MazF from Piscirickettsia salmonis is an mRNA interferase, a toxin that cleaves RNA. The site considered here spans a surface loop, the last helix and the tail that follows it.

The target sequence: MNKVPERGDIIFLSLDPTLGSEQRGNRPFLVLTSKPYNLKVGLVTGCPVTSKIKGYPFEVELPKNNSVHGAVLVNQLTTKDFRARGWNHADKLDKKSLERVQGLIDVMLKG

The starting binder, a nanobody: DVQLVESGGGLVQAGGSLRLSCAASGFTLSPPYMYWGRQAPGKGREWVSDIIVKTNRIYYASSVKGRFTISRDNAKNTLYLQMNNLKPEDTALYYCVKYFHRGGELHSVWGQGTQVTVSS

Predicted starting complex, target first:
């Protein structure tokens, strides 16, 4: 598949042929950078999704009707190479939840 | 030193209402982010509702949406949580948190909490 991840996609980045996408510590990853940027640089920037919700303010819980469950860890912003690692699409985050993630990133980085 | 003091908790029957207040003292700057959380006995903390000040956006946990309303009074530096149609599962210690920038760093201040007990 030659698709490029885009903002709002929830993806898996690990392709361990023995374990599939659910294992070796691989967490789902919310993409925040735009498709044109991601395509040009071969990278995505975003936040991991955890199933272990602790009630922290920088956790954005995914809607219950999403197929991926858990919360976005907004304070764990990082960049991943999606070309080197391979990836598959798992879900899409709704506009309202994505807006909240962005707003909390702004608080964390800018105030 | 900045302190947050929650009030308005108490014992209430299921279906009832309470209004929680979180007053700040010793600090006058408007924080960019503030929220209510709660912790039931023997359980982890649960985020309940927040305000992102720059965009004036308000969000709610699914368990309280439609029943709880967060608001604030900037002149009084006070955060509110109106809780309607209370259920026994809303029983918890409710606490407020305000985040603010000081000296180029993001800081948080936590209140001690106010107990809400909803009898069935």
């Amino acid at each position: 598949m030659n698709k490029v991840p885009e903002r709002g996609d929830i993806i898996f980045l690990s392709l361990d042929p023995t374990l599939g996408s659910e294992q070796r510590g691989n967490r789902p990853f919310l993409v925040l950078t735009s498709k044109p940027y991601n395509l040009k640089v071969g990278l995505v920037t975003g936040c991991p999704v955890t199933s272990k919700i602790k009630g922290y303010p920088f956790e954005v819980e995914l809607p219950k009707n999403n197929s991926v469950h858990g919360a976005v860890l907004v304070n764990q912003l990082t960049t991943k190479d999606f070309r080197a690692r391979g990836w598959n699409h798992a879900d899409k985050l709704d506009k309202k939840s994505l807006e909240r993630v962005q707003g909390l990133i702004d608080v964390m980085l800018k105030g | 030193d900045v302190q947050l003091v929650e009030s308005g908790g108490g014992l209430v029957q299921a279906g009832g209402s309470l209004r929680l207040s979180c007053a700040a003292s010793g600090f006058t700057l408007s924080p960019p982010y503030m929220y209510w959380g709660r912790q039931a006995p023997g359980k982890g903390r649960e985020w309940v509702s927040d305000i992102i000040v720059k965009t004036n956006r308000i969000y709610y946990a699914s368990s309280v949406k439609g029943r709880f309303t967060i608001s604030r009074d900037n002149a009084k530096n006070t955060l509110y949580l109106q809780m309607n149609n209370l259920k026994p599962e809303d029983t918890a210690l409710y606490y407020c948190v305000k985040y603010f920038h000081r000296g180029g760093e993001l800081h948080s201040v936590w209140g001690q909490g106010t107990q809400v007990t909803v009898s069935s």

Residues are numbered sequentially along each chain, not by an antibody scheme, and every edit is to the nanobody. All structures and outcomes here come from computation, with nothing measured at the bench.

## Positions 55, 57 and 99

Does T55I+R57K+Y99F weaken the interaction? Thr55 has no lasting contact, Arg57 forms a salt bridge with target Glu99, and Tyr99 rests on target Pro57 and Phe58.

No, the predicted interaction tightens, and this variant becomes the baseline. Ile55 grazes target Glu99 and Gly103, Lys57 lies against that glutamate, and Phe99 keeps the loop contacts. Binder Tyr59 gains a hydrogen bond to target Glu99, which may help, though no single edit can take credit.

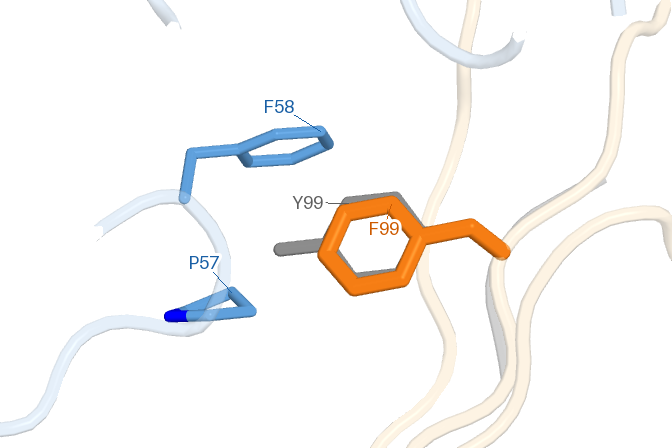
Y99F beside target Pro57 and Phe58, with the old side chain gray, the new one orange and the target blue. In every panel, a dashed line is a polar contact in that particular model; the text follows the consensus of the predictions, so the two can differ.

## Positions 32, 99 and 101

How does P32I+F99I+H101F look for binding? Pro32 touches target Gly111, Phe99 covers target Pro57 and Phe58, and His101 hydrogen-bonds to the target backbone at Val107 and Gly111.

Poor: predicted binding deteriorates sharply, leaving no reliable pose. Phenylalanine cannot make histidine's side-chain hydrogen bonds, and isoleucine may cover the loop less well than a ring.

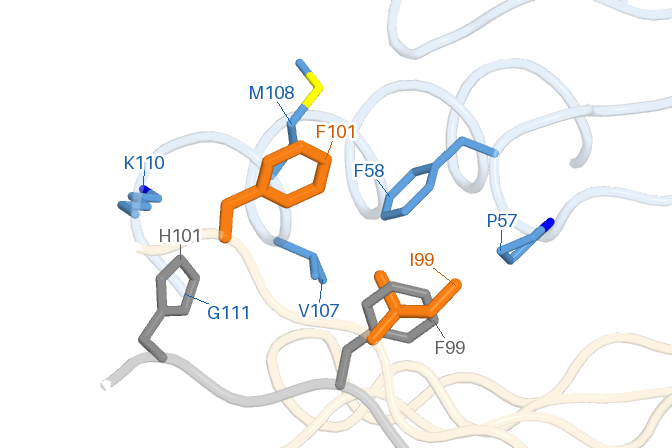
H101F and F99I overlaid on the baseline pose, near target Pro57, Phe58, Val107 and Gly111.

## Positions 31, 34 and 102

Would P31I+M34N+R102D hurt binding? None of the three original residues touches the target consistently.

No, it is predicted to help greatly, and all three edits join the baseline. The new residues make no lasting contact either, but binder Pro32 now meets target Val107, while binder Tyr35 leans on target Tyr56 and hydrogen-bonds to the Gly55 backbone. The edits may reshape CDR1 so that their neighbors fit better.

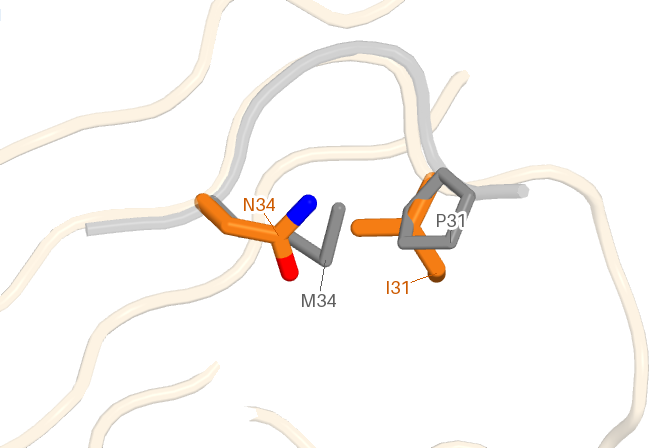
P31I and M34N, with no target residue near enough to draw.

## Positions 33, 55 and 99

Does Y33H+I55L+F99W loosen the interaction? Tyr33 sits on target Phe58, Leu104 and Val107, Ile55 brushes the helix, and Phe99 covers the loop.

Yes, the modelled interaction weakens. Leu55 meets target Gly103 and Trp99 also reaches target Val107, but His33 misses target Phe58, and binder Tyr35 and Arg45 stop packing against target Tyr56. The losses along the loop probably outweigh the gains.

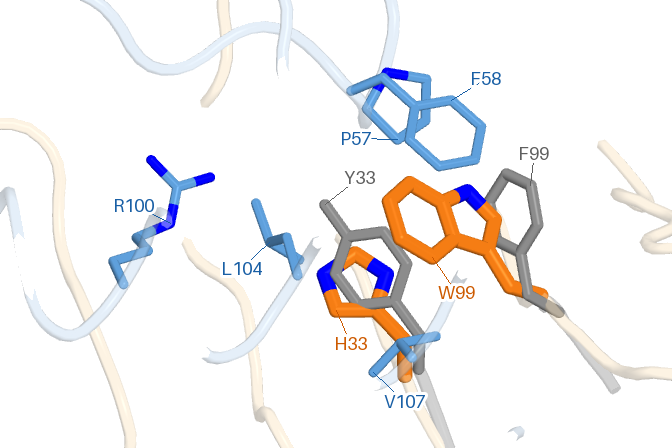
Y33H and F99W with target Pro57, Phe58, Leu104 and Val107.

## Positions 52, 59 and 101

What is the outlook for I52G+Y59K+H101R? Ile52 nestles against target Arg100, Gly103 and Leu104, Tyr59 contacts target Lys96, Glu99 and Arg100, and His101 now bonds to the target backbone at Val107 and Lys110.

Poor: computed binding falls steeply, with no dependable placement. Glycine removes a nonpolar side chain, and two added positive charges likely sit badly near the target's lysines and arginine.

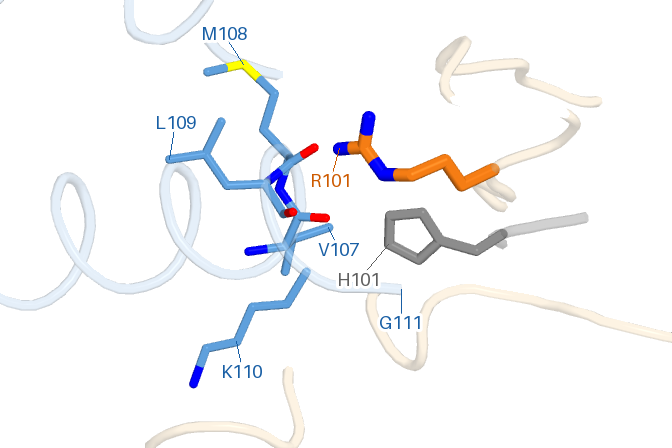
H101R overlaid on the baseline pose, beside target Val107 through Gly111.

## Positions 52, 54 and 59

Before anyone orders I52D+K54W+Y59E, does it hurt binding? Ile52 and Tyr59 lie along the helix, while binder Lys54 is near the similarly charged target Lys110.

Yes, predicted binding suffers badly, and the pose is uncertain. Burying aspartate against target Leu104 and losing the tyrosine ring could cost more than easing that repulsion saves.

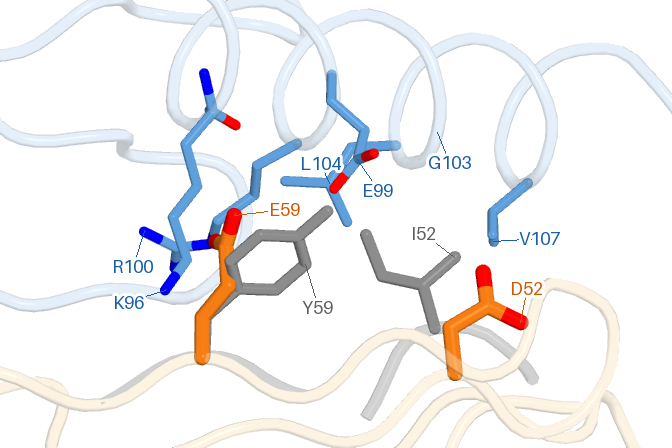
I52D and Y59E superimposed on the baseline pose, with target Glu99, Arg100 and Leu104.

## Positions 33, 55 and 59

Does Y33I+I55F+Y59R weaken the interaction? Tyr33 covers the target's nonpolar patch, Ile55 skims target Glu99 and Gly103, and Tyr59 lies on target Lys96 and Arg100.

Yes, severely in the prediction, which yields no trustworthy complex. Arginine would face two positive residues, and isoleucine may lack the reach of Tyr33.

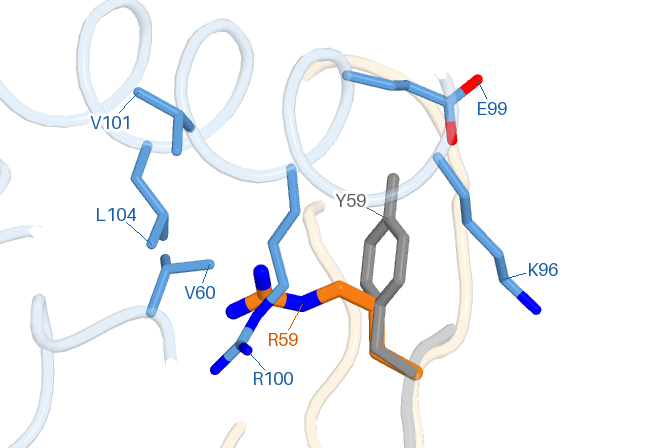
Y59R overlaid on the baseline pose, near target Lys96, Glu99 and Arg100.

## Positions 32, 33 and 54

How does P32L+Y33R+K54R look? Pro32 and Tyr33 both touch target Val107, and binder Lys54 neighbors target Lys110.

Unfavorable: expected binding drops a long way, and the new contacts are unreliable. A charged arginine on the nonpolar patch is one plausible cause, and losing proline's rigidity is another.

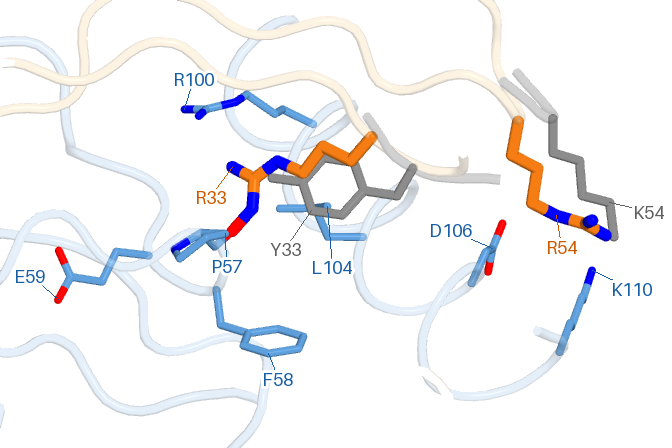
Y33R and K54R with target Phe58, Leu104, Asp106 and Lys110.

## Positions 30, 57 and 99

Would S30R+K57R+F99Y cost any binding? Ser30 has no regular partner, Lys57 now forms a salt bridge with target Glu99, and Phe99 rests on target Pro57 and Phe58.

No, the prediction is essentially neutral, so the baseline stays. Arg30 only grazes target Gly111, Arg57 keeps the salt bridge, and Tyr99 keeps the packing. Either positive residue seems acceptable at binder position 57, and either ring at 99.

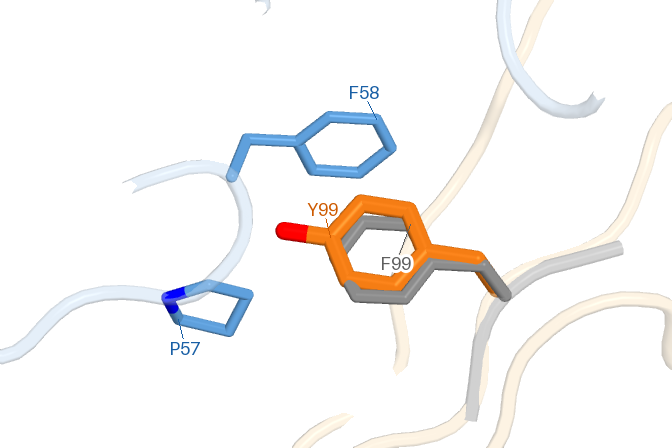
F99Y beside target Pro57 and Phe58.

## Positions 54, 59 and 97

Does K54D+Y59Q+V97F weaken the interaction? Binder Lys54 lies near target Lys110, Tyr59 lines the helix, and Val97 touches target Pro57.

Yes, the modelled interaction is far weaker, without a settled pose. Aspartate ought to suit the nearby lysine, so suspicion falls on the lost tyrosine ring or crowding by Phe97.

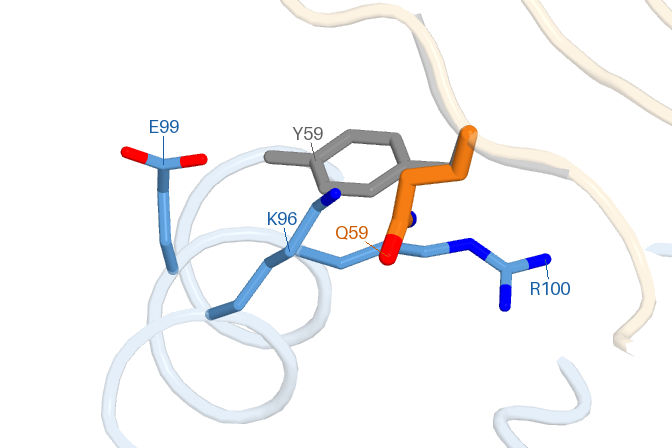
Y59Q superimposed on the baseline pose, with target Lys96, Glu99 and Arg100.

## Positions 33, 35 and 54

How does Y33S+Y35N+K54T fare? Tyr33 covers the nonpolar patch, Tyr35 holds target Gly55 through Pro57, and binder Lys54 sits by target Lys110.

Poorly: predicted binding deteriorates heavily, and no clear arrangement emerges. Small polar side chains probably cannot fill the space two aromatic rings leave.

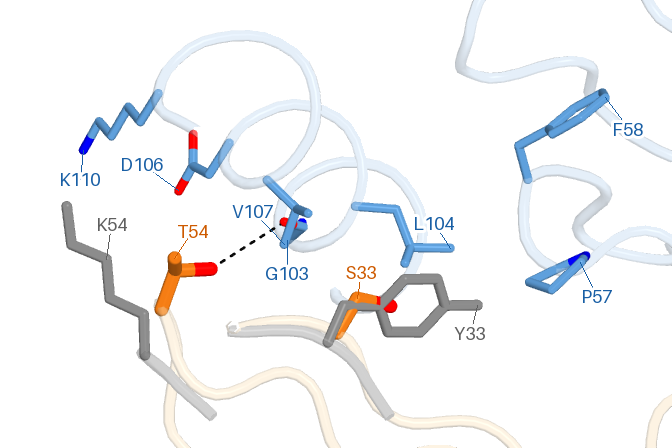
Y33S and K54T with target Phe58, Leu104, Val107 and Lys110.

## Positions 59, 101 and 106

Does Y59E+H101Y+L106F hurt binding? Tyr59 hydrogen-bonds to target Glu99, His101 holds the tail, and Leu106 touches target Phe58 and Met108.

Yes, computed binding suffers greatly, and the nanobody cannot be placed reliably. The new glutamate may repel target Glu99, while the two bulkier side chains may not fit.

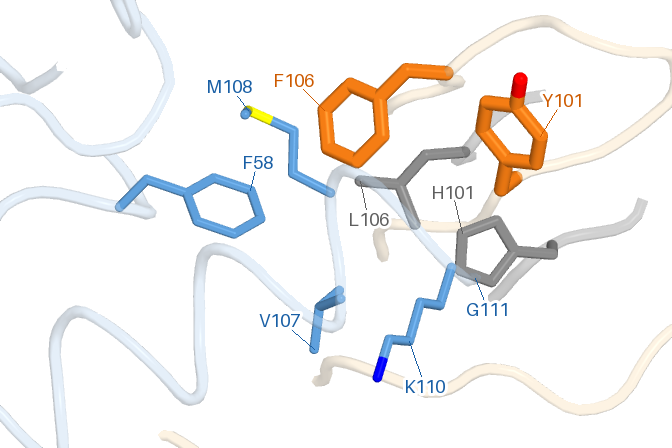
H101Y and L106F with target Phe58, Met108, Lys110 and Gly111.

## Positions 34, 54 and 57

Does N34M+K54R+K57L loosen the interaction? Asn34 has no lasting contact, binder Lys54 is near target Lys110, and Lys57 pairs with target Glu99.

Yes, the predicted interaction weakens. Arg54 gains a salt bridge to target Asp106 but remains near Lys110. Leu57 only skims target Glu99, and binder Tyr59 loses its hydrogen bond there. Losing hold of that glutamate may explain the decline, though restoring Met34, still without contacts, could also undo a helpful CDR1 shape.

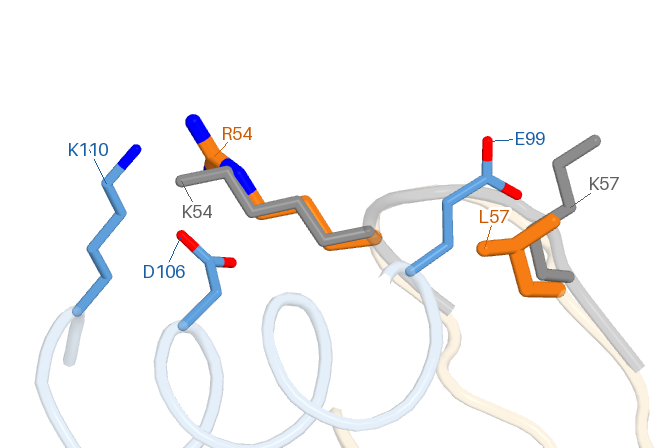
K54R and K57L with target Glu99, Asp106 and Lys110.

## Positions 35, 52 and 106

How does Y35F+I52V+L106M look for binding? Tyr35 bonds to the target's Gly55 backbone, Ile52 meets target Arg100, Gly103 and Leu104, and Leu106 touches target Phe58 and Met108.

Poor: modelled binding deteriorates sharply. Met106 keeps both partners, but Phe35 packs without the hydrogen bond and Val52 no longer reaches target Arg100. Binder Tyr59 also loses its bond to target Glu99. Even a hydroxyl or a methyl group may matter here, although neither is tested alone.

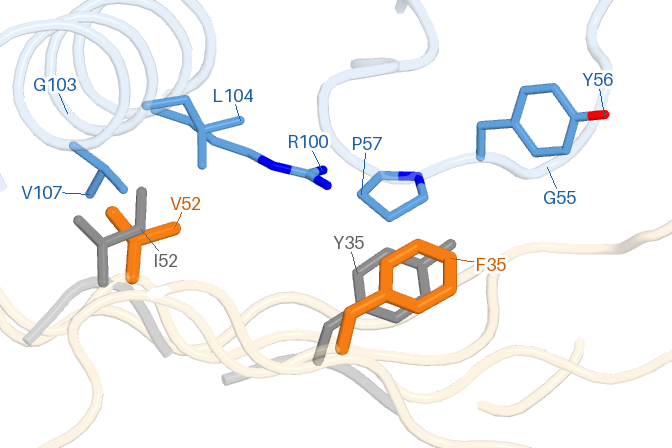
I52V and Y35F with target Gly55, Tyr56, Arg100 and Leu104.

## Positions 33, 35 and 59

Would Y33F+Y35D+Y59W harm binding? These tyrosines contact the target's nonpolar patch, loop and helix, respectively.

Yes, binding is predicted to suffer severely, with no convincing pose. Asp35 looks the likeliest cause, since it replaces a packed ring with a charge, but the other edits may contribute.

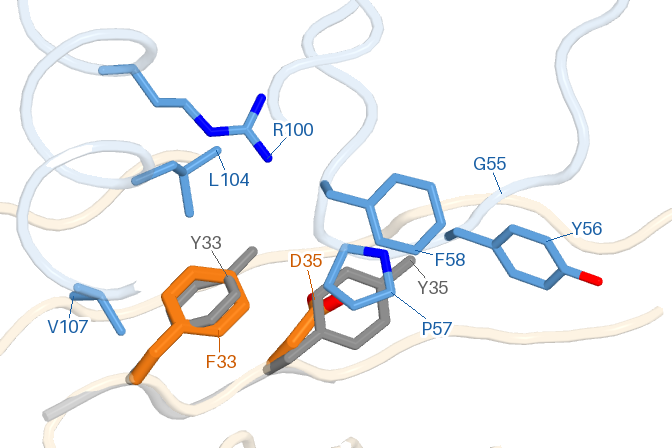
Y33F and Y35D with target Gly55 through Phe58, Leu104 and Val107.

## Positions 33, 50 and 54

Does Y33E+D50K+K54N weaken the interaction? Tyr33 lies on the nonpolar patch, Asp50 forms a salt bridge with target Arg100, and binder Lys54 neighbors target Lys110.

Yes, the computed interaction is much weaker and its geometry unresolved. Lys50 would turn attraction into repulsion, and Glu33 would put a charge on a greasy surface.

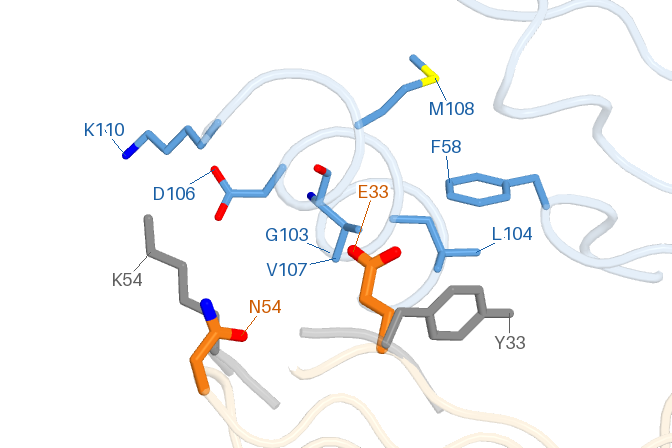
Y33E and K54N overlaid on the baseline pose, near target Phe58, Leu104 and Lys110.

## What this target favors

The best design is the third variant, which carries P31I+M34N+T55I+R57K+Y99F+R102D and is predicted to bind far better than the start.

Its sequence: DVQLVESGGGLVQAGGSLRLSCAASGFTLSIPYNYWGRQAPGKGREWVSDIIVKINKIYYASSVKGRFTISRDNAKNTLYLQMNNLKPEDTALYYCVKFFHDGGELHSVWGQGTQVTVSS

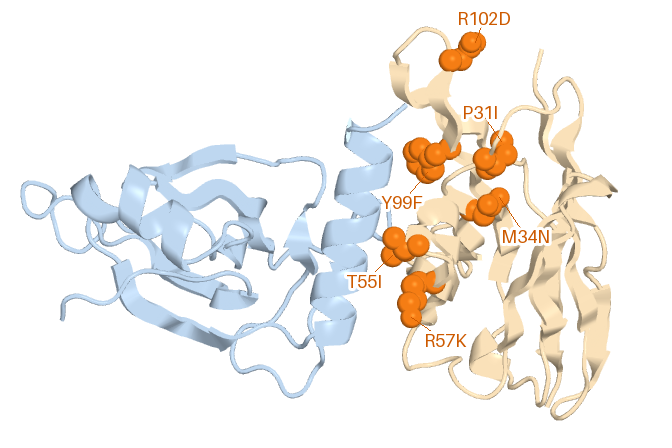
The final complex, with the target pale blue, the binder pale orange and side chains that differ from the start as orange spheres.

The predictions favor aromatic cover for the target's loop and nonpolar patch: binder Tyr33, Tyr35 with its hydroxyl, and phenylalanine or tyrosine at 99. Along the helix, they favor binder Ile52 and Tyr59 for packing, Asp50 opposite target Arg100, and lysine or arginine at 57 opposite target Glu99. Toward the tail, binder His101 supplies hydrogen bonds to the backbone and Leu106 adds nonpolar contact. Binder Ile31, Asn34 and Asp102 help as a group, apparently indirectly.

Because the edits come in sets, each preference is an inference. Still, the predictions argue against putting charges on nonpolar surfaces, shrinking the central side chains, replacing binder Tyr59 or His101, and breaking either salt bridge.